The target is a transmembrane protein from Alphaproteobacteria.

Target sequence: MSLAPRRWAAELLHVWFHKLDPGAWWGGSDALDTELERRFRPELEALFVMPPESFASDPSTALAAVLLFDQVPRNIHRGTPAAFAYDSLARDIARIALGRGFDARLARQQVQFLAMPLMHSEDIADQRRSLAAFRHINGGANLAFARSHYRMIARFGRFPHRNTLLGRTSTPAEKRAVEAGFAW

Starting minibinder: MTREELEEVKRAIEEIVERDLPELSPDRKEMARLVLLFGGQFFLDYGRDKDEEELVRSILLGLRNYSENAEPIADLMRRAARLIVREMKRRYR

This is the structural model for those sequences.
């Protein structure tokens, strides 16, 4: 195996944490989406078959892999089910990385992205891990969103706002939650 | 943002909800509080020197990434973002 796969990780971390303004992390743009597709779609398509342990050798590689499988698809596949197609792999990497204590070796802003696949998970155990990770980020908006995700899974066992996209029939209570704006 | 600033944002949120959003159901007030908290934190961390329209636009773009389906609350998000930006600019002027 060449050194090229590790270069992709360094490049992605550099783009995400050094070239982007923090507002862009949350807002995205057509220009950002195009750049991420051009630079990282080949790696996304080449690497998704690798076992999750292969990305968890060190905190930086695990973080880059979580960004690659959790965030990049949401940018380049906006509005389609493909945006979520890599979530299972991202969650497995996040579980391993947190289990290895990698969050203690990363900056607080990096930890939020490492933990984000767990916040996106419909598994309540993942939601509990998500809360633990975000509690160390000093209790701001990120923790509030993590608690909101946890409450949705604790109440419904799934994210009701995904039901239509995933072909799942919503209950009346789930329809009410979506109408109120629980769509995170 | 500091712990003290976070507590001030939380106080501002409750004042806004009571004063400006009293008609909302409890569920929609909960959603408004999330938007208000995100916006207040964004102001303190990134936005102190930006004008109101730029801040509102940036907050709404940021909330788009957290929201997988924001259409039911799109108007609430716009309203809450503007309320918190105005309140934070008043408090931190």
């Amino acid at each position: 195996m060449s050194l090229a796969p590790r270069r992709w990780a360094a490049e992605l971390l550099h783009v995400w944490f050094h070239k982007l303004d923090p507002g862009a992390w949350w807002g995205g743009s057509d220009a950002l989406d195009t750049e991420l597709e051009r630079r990282f779609r080949p790696e996304l398509e080449a690497l998704f078959v690798m076992p999750p342990e292969s990305f968890a050798s060190d905190p930086s590689t695990a973080l880059a892999a979580v960004l690659l499988f959790d965030q990049v698809p949401r940018n380049i596949h906006r509005g389609t089910p493909a945006a979520f197609a890599y979530d299972s792999l991202a969650r497995d990497i996040a579980r391993i990385a947190l289990g290895r204590g990698f969050d203690a070796r990363l900056a607080r802003q990096q930890v939020q992205f490492l933990a984000m696949p767990l916040m996106h998970s419909e598994d309540i155990a993942d939601q509990r891990r998500s809360l633990a990770a975000f509690r160390h980020i000093n209790g701001g908006a990120n923790l509030a969103f993590a608690r909101s995700h946890y409450r949705m899974i604790a109440r419904f066992g799934r994210f009701p706002h995904r039901n239509t996209l995933l072909g799942r029939t919503s209950t009346p209570a789930e329809k009410r939650a979506v109408e109120a704006g629980f769509a995170w | 943002m500091t712990r003290e600033e976070l507590e001030e944002v939380k106080r501002a949120i409750e004042e806004i909800v009571e004063r400006d959003l009293p008609e909302l159901s409890p569920d929609r007030k909960e959603m408004a509080r999330l938007v208000l908290l995100f916006g207040g934190q964004f102001f303190l961390d990134y936005g102190r020197d930006k004008d109101e329209e730029e801040l509102v636009r940036s907050i709404l773009l940021g909330l788009r990434n957290y929201s997988e389906n924001a259409e039911p609350i799109a108007d609430l998000m716009r309203r809450a973002a503007r309320l918190i930006v105005r309140e934070m600019k008043r408090r931190y002027r």

All structures and binding outcomes here come from predictions of the complex, not from measurements.

The first candidate changes the binder's L to E at position 61 and N to P at position 65. L61 rests on target G27, while N65 hydrogen-bonds to the backbone of target W25 and W26. Predicted binding is far weaker, with no reliable pose. Proline cannot donate those hydrogen bonds, which may matter here, and the starting design remains the baseline.

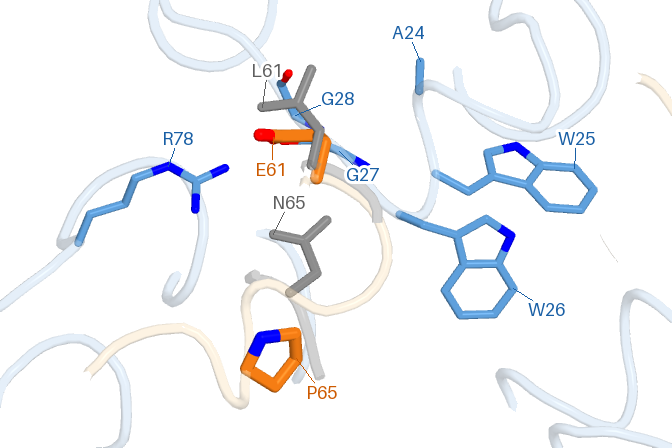
L to E at 61 and N to P at 65, overlaid on the starting pose near W26 and R78, with old side chains gray, new ones orange and target residues blue. Throughout, dashed lines are the polar contacts of just the one model drawn; the description keeps to bonds found in a majority of the models.

The next candidate pairs L to E at position 61 with S to I at position 67. L61 touches target G27, and S67 touches target W184 and hydrogen-bonds to the A183 backbone. The pair outperforms in silico and becomes the baseline. E61 adds a salt bridge to target R78, and I67 lies against target F145 and W184. Charge pairing, nonpolar burial or both could be responsible.

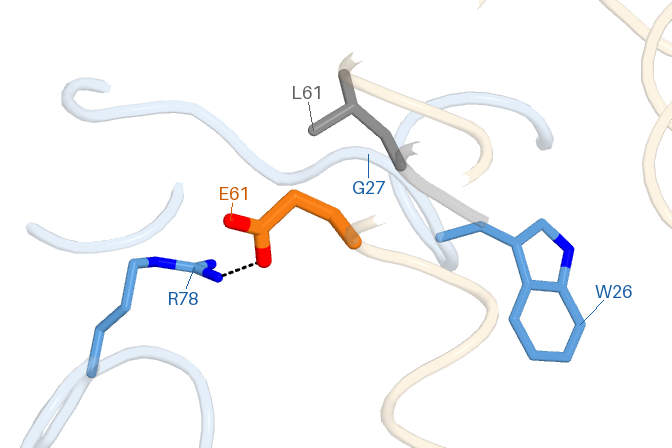
L to E at 61, beside target G27 and R78.

L to V at position 34 comes with Y to F at position 66. L34 contacts target A144, F145 and W184, while Y66 sits against target M119 and F145 and hydrogen-bonds to N142. Predicted affinity is much lower, and the binder's placement is uncertain. Shortening the leucine or losing the tyrosine hydroxyl could be the cause.

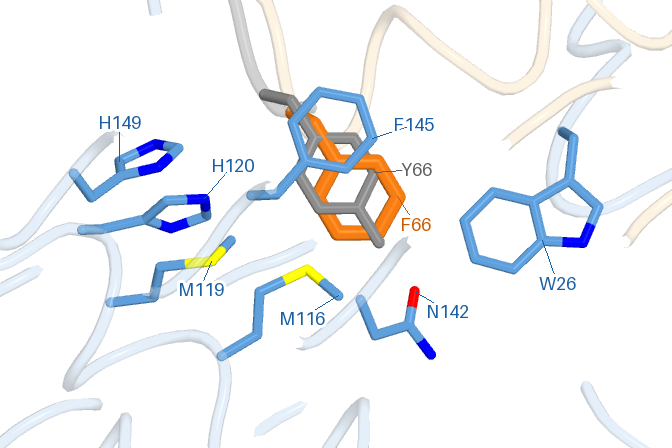
Y to F at 66, among target M119, N142 and F145.

Another candidate combines N to H at position 65 and I to N at position 67. In this baseline, N65 touches target W26 and M116 and hydrogen-bonds to Q71, and I67 covers target F145 and W184. The result is far inferior by the score. H65 keeps the Q71 bond, but N67 meets target A183 and W184 without reaching F145. An amide may suit that aromatic patch poorly, or histidine may disturb neighboring binder Y66, which loses contacts.

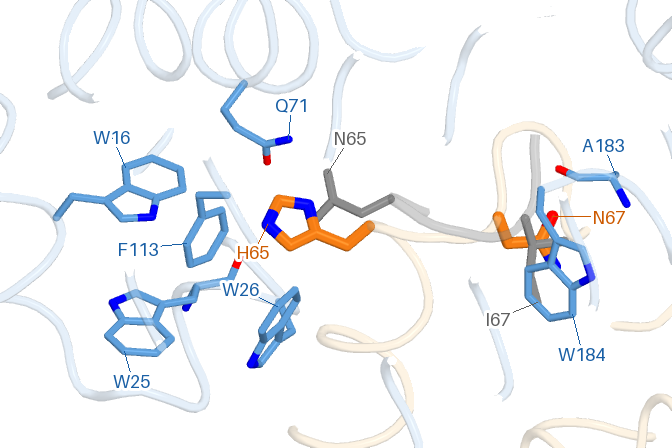
N to H at 65 and I to N at 67, with target W26, Q71 and W184.

Q to F at position 41 accompanies Y to K at position 66. Q41 hydrogen-bonds to the target's A141 backbone, and Y66 to its N142. This candidate underperforms badly in silico and yields no trustworthy pose. Burying a lysine charge in largely nonpolar surroundings is one plausible cost.

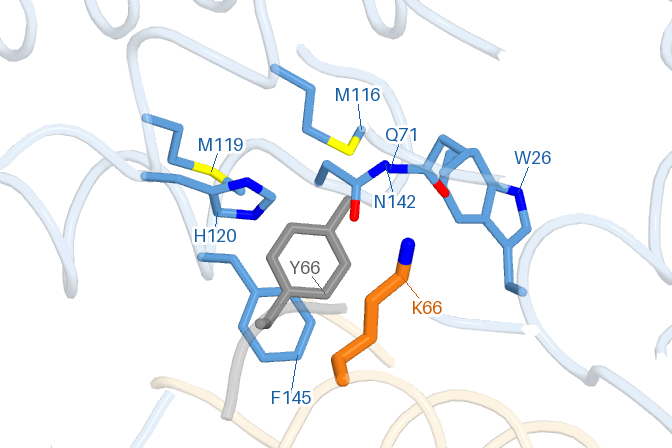
Y to K at 66, near target M116, M119 and N142.

Y to F at position 66 returns, now with N to H at position 69. Y66 bonds to target N142, and N69 touches target H161 and A183. Predicted binding is much weaker, and new contacts cannot be assigned. Both phenylalanine candidates suggest that the hydroxyl matters, though neither isolates it.

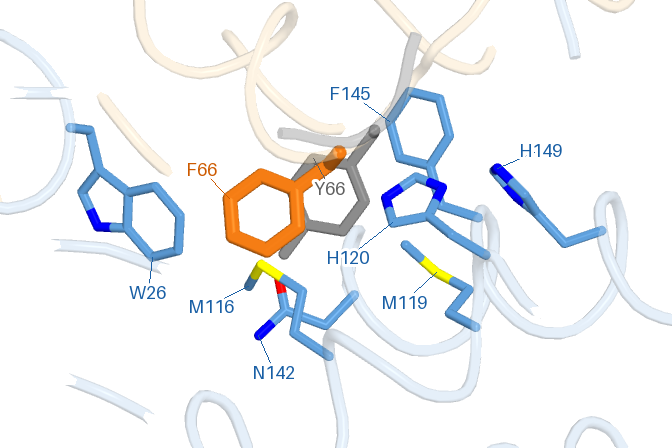
Y to F at 66, overlaid on the baseline pose near target N142 and F145.

The same sites next take Y to E at position 66 and N to S at position 69, replacing side chains that meet target M119 and F145, and H161 and A183, respectively. This is expected to hurt greatly. Both new residues only graze the target, and binder N65 and I67 also lose contacts, suggesting that the whole segment loosens.

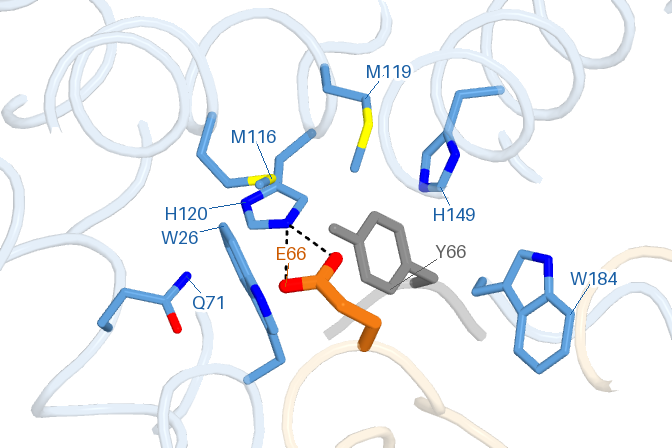
Y to E at 66, with target Q71, M119, H120 and H149.

L to M at position 6 is paired with E to I at position 30. L6 only brushes target G139, whereas E30 forms a salt bridge with target R151. Predicted affinity falls sharply, with no settled pose. Removing the charge pair seems the likelier cause.

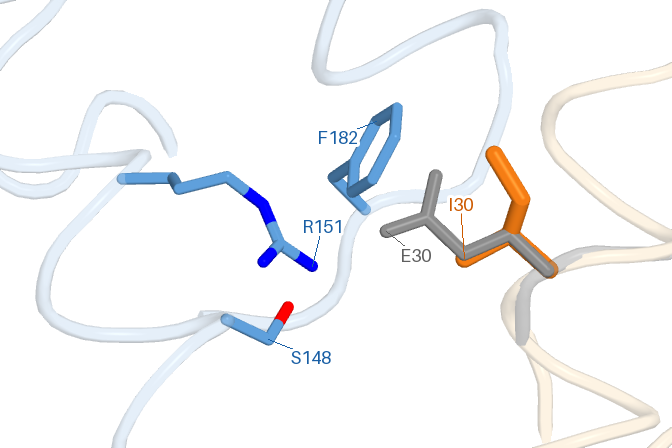
E to I at 30, overlaid on the baseline pose near target R151.

The following candidate has L to F at position 34 and Y to L at position 66, where both original residues lean on target F145. It is far inferior by the score and cannot be placed reliably. Phenylalanine might crowd its site, while leucine lacks the tyrosine's reach and hydroxyl.

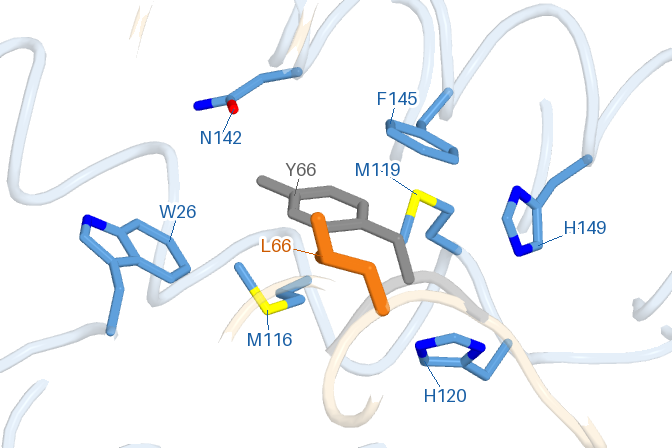
Y to L at 66, overlaid on the baseline pose near target M119, N142 and F145.

E to W at position 61 and N to F at position 65 replace the partners of target R78 and Q71. Modelled binding is much weaker, leaving the interface unresolved. Lost polar interactions and the bulk of the rings could both contribute.

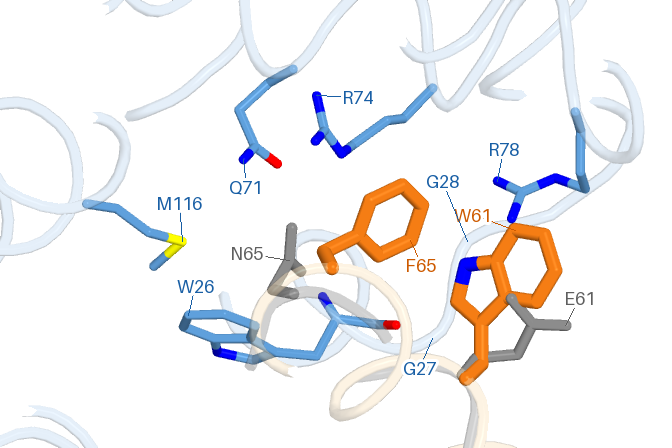
E to W at 61 and N to F at 65, overlaid on the baseline pose near target Q71 and R78.

Next come E to L at position 30 and Y to M at position 66, at residues that bond to target R151 and N142. The candidate underperforms heavily in silico, with no dependable pose. Neither replacement can make the original polar interaction, a plausible reason for the drop.

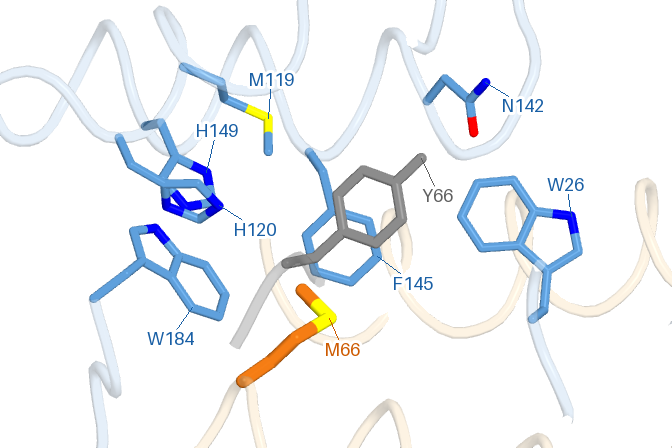
Y to M at 66, overlaid on the baseline pose near target M119 and N142.

D to W at position 27 joins I to E at position 73. D27 touches target A180 and F182, and I73 touches target G181 and A183. Predicted affinity is far lower. W27 spreads over target R155, A177, A180 and G181, but E73 hardly reaches G181 and binder M31 loses it. The ring's new contacts apparently do not make up for looser packing on this target loop.

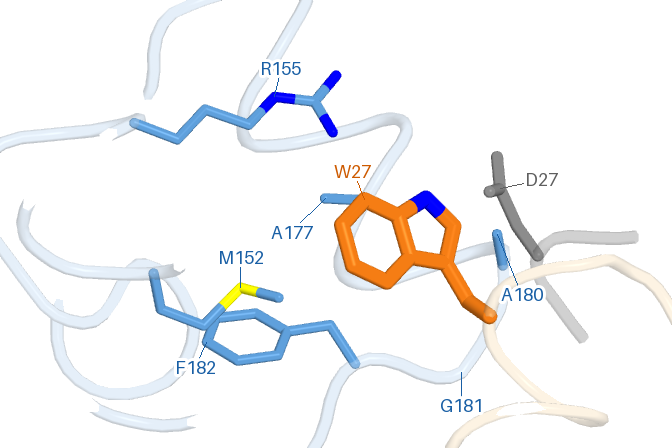
D to W at 27, near target R155, A177 and A180.

Another candidate carries M to I at position 31 and M to E at position 77. M31 lies across target G181, F182 and W184, while M77 has no consistent target contact in this baseline. The substitutions are expected to hurt severely, and no clear pose emerges. A branched side chain may fit the loop poorly, or glutamate may unsettle the binder's own fold.

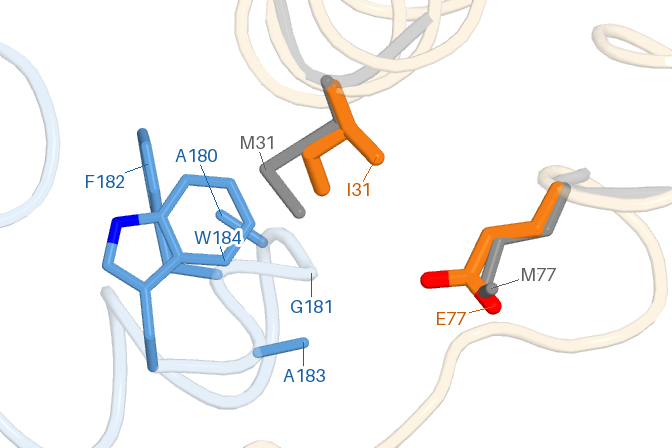
M to I at 31 and M to E at 77, overlaid on the baseline pose near target F182 and W184.

N to A at position 65 and N to H at position 69 alter residues that meet target W26, Q71 and M116, and H161 and A183, respectively. Predicted binding weakens greatly, and the geometry is uncertain. Alanine gives up the Q71 bond, but histidine at 69 has scored poorly with another partner and may share the blame.

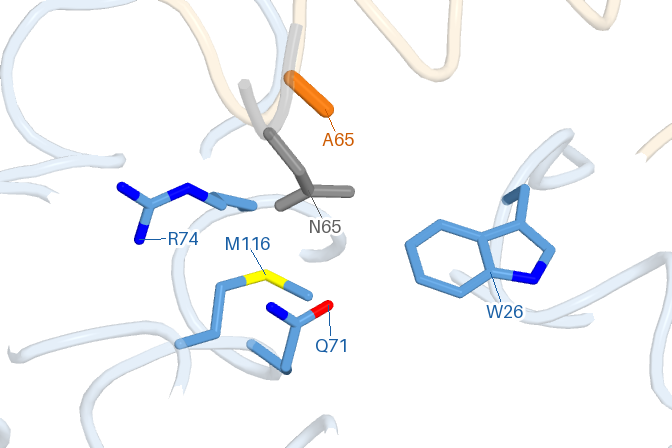
N to A at 65, overlaid on the baseline pose near target W26 and Q71.

Y to F at position 46 comes with E to R at position 68. Y46 contacts target P22, G23 and W26, while E68 hydrogen-bonds to target H161 and pairs with R162. The candidate is inferior by the score. F46 keeps the same contacts. R68 finds target F84, H120 and W184, but loses the salt bridge and approaches target R74, so the charge reversal is the likelier problem.

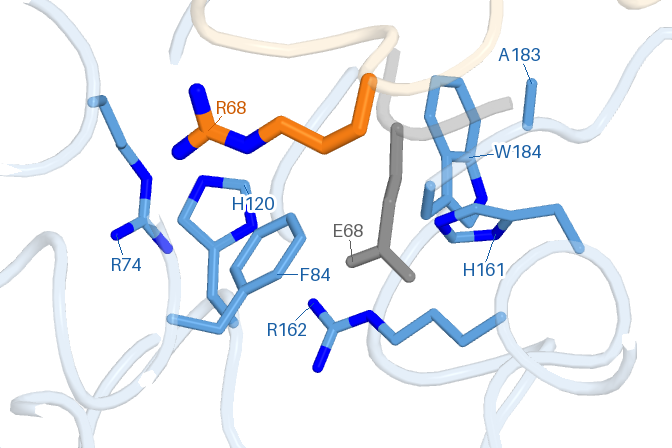
E to R at 68, among target R74, H161 and R162.

E to G at position 61 is combined with N to P at position 65. E61 pairs with target R78, and N65 engages target W26, Q71 and M116. Predicted affinity is higher, and this becomes the baseline, with I67 retained. G61 makes little contact, P65 nestles against target F113 and M116, and binder Y66 and Q41 gain hydrogen bonds to target Q112 and N142, respectively. Proline fares badly alongside E61 and S67 in the first candidate, so its value appears to depend on context. Glycine may give the backbone freedom to seat it.

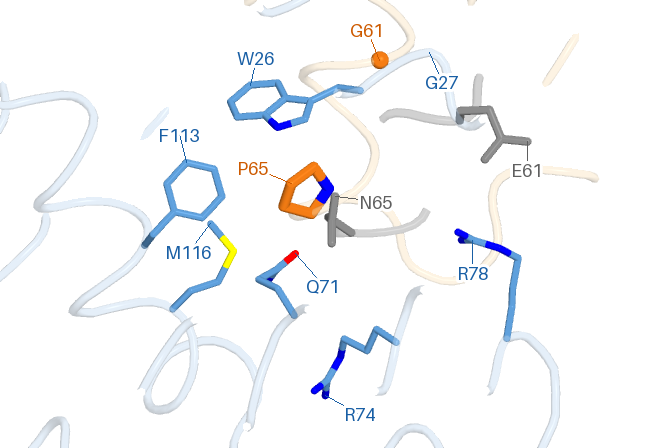
E to G at 61 and N to P at 65, with target R78, F113 and M116.

On this baseline, Q to W at position 41 accompanies Y to L at position 66. Both old residues hydrogen-bond to target N142, with Q41 also bonding to target A141 and Y66 to Q112. The pair underperforms in silico. W41 touches target N138 instead, and L66 keeps much of the packing but misses target F134. The lost side-chain hydrogen bonds probably contribute.

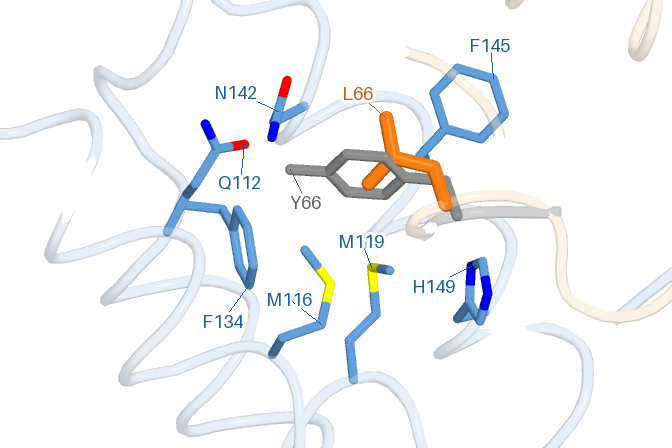
Y to L at 66, among target Q112, F134 and N142.

L to G at position 34 and F to Y at position 38 change two residues resting on target F145, with L34 also reaching target A144 and W184, and F38 reaching A141. Predicted binding is weaker. The binder shifts, and both new residues only skim the target. Glycine probably leaves a gap, and the added hydroxyl may fit poorly.

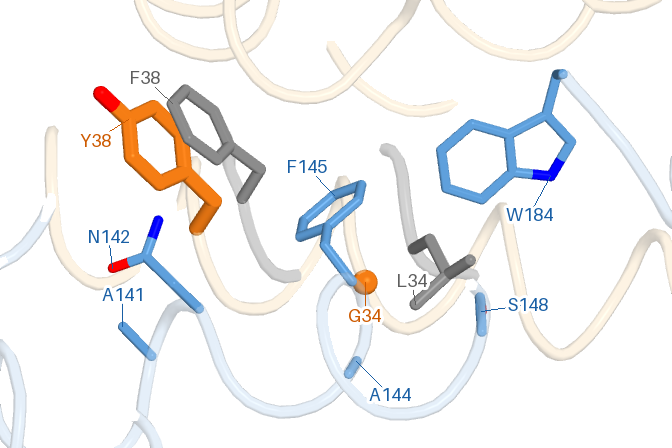
L to G at 34 and F to Y at 38, with target A141, A144 and F145.

The best design carries L to G at position 61, N to P at position 65 and S to I at position 67. It is far superior to the start by the score, and its interface is predicted with confidence.

Final sequence: MTREELEEVKRAIEEIVERDLPELSPDRKEMARLVLLFGGQFFLDYGRDKDEEELVRSILGGLRPYIENAEPIADLMRRAARLIVREMKRRYR

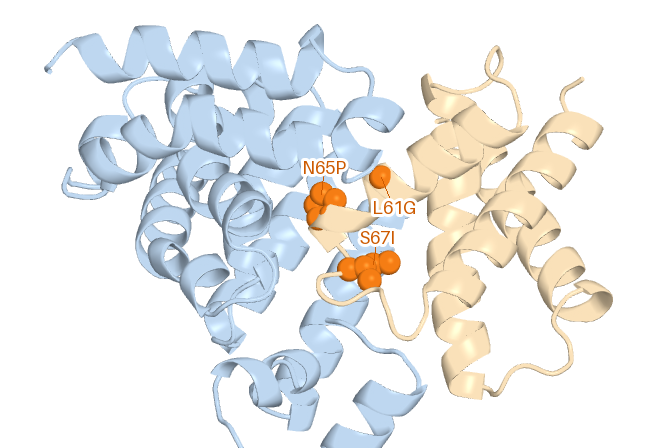
The final complex, with the target pale blue, the binder pale orange and side chains that differ from the start as orange spheres.

The predictions favor a binder that fits positions 65 to 69 closely into the target, although paired substitutions make each preference an inference. Tyrosine at 66 appears central, with its ring against target M116, M119, F134 and F145 and its hydroxyl available to Q112 and N142. Beside it, the predictions favor proline at 65 together with glycine at 61, a nonpolar residue at 67 for target F145 and W184, an acid at 68 for target R74 and R162, and asparagine at 69. The binder's second helix supports this segment with an acid at 30 for target R151, nonpolar M31, L34 and F38, and hydrogen-bonding Q41. The changes to avoid, by the same predictions, are replacing Y66, removing the acids at 30 or 68, putting an aromatic ring at 65, resizing L34, and making 67 or 73 polar.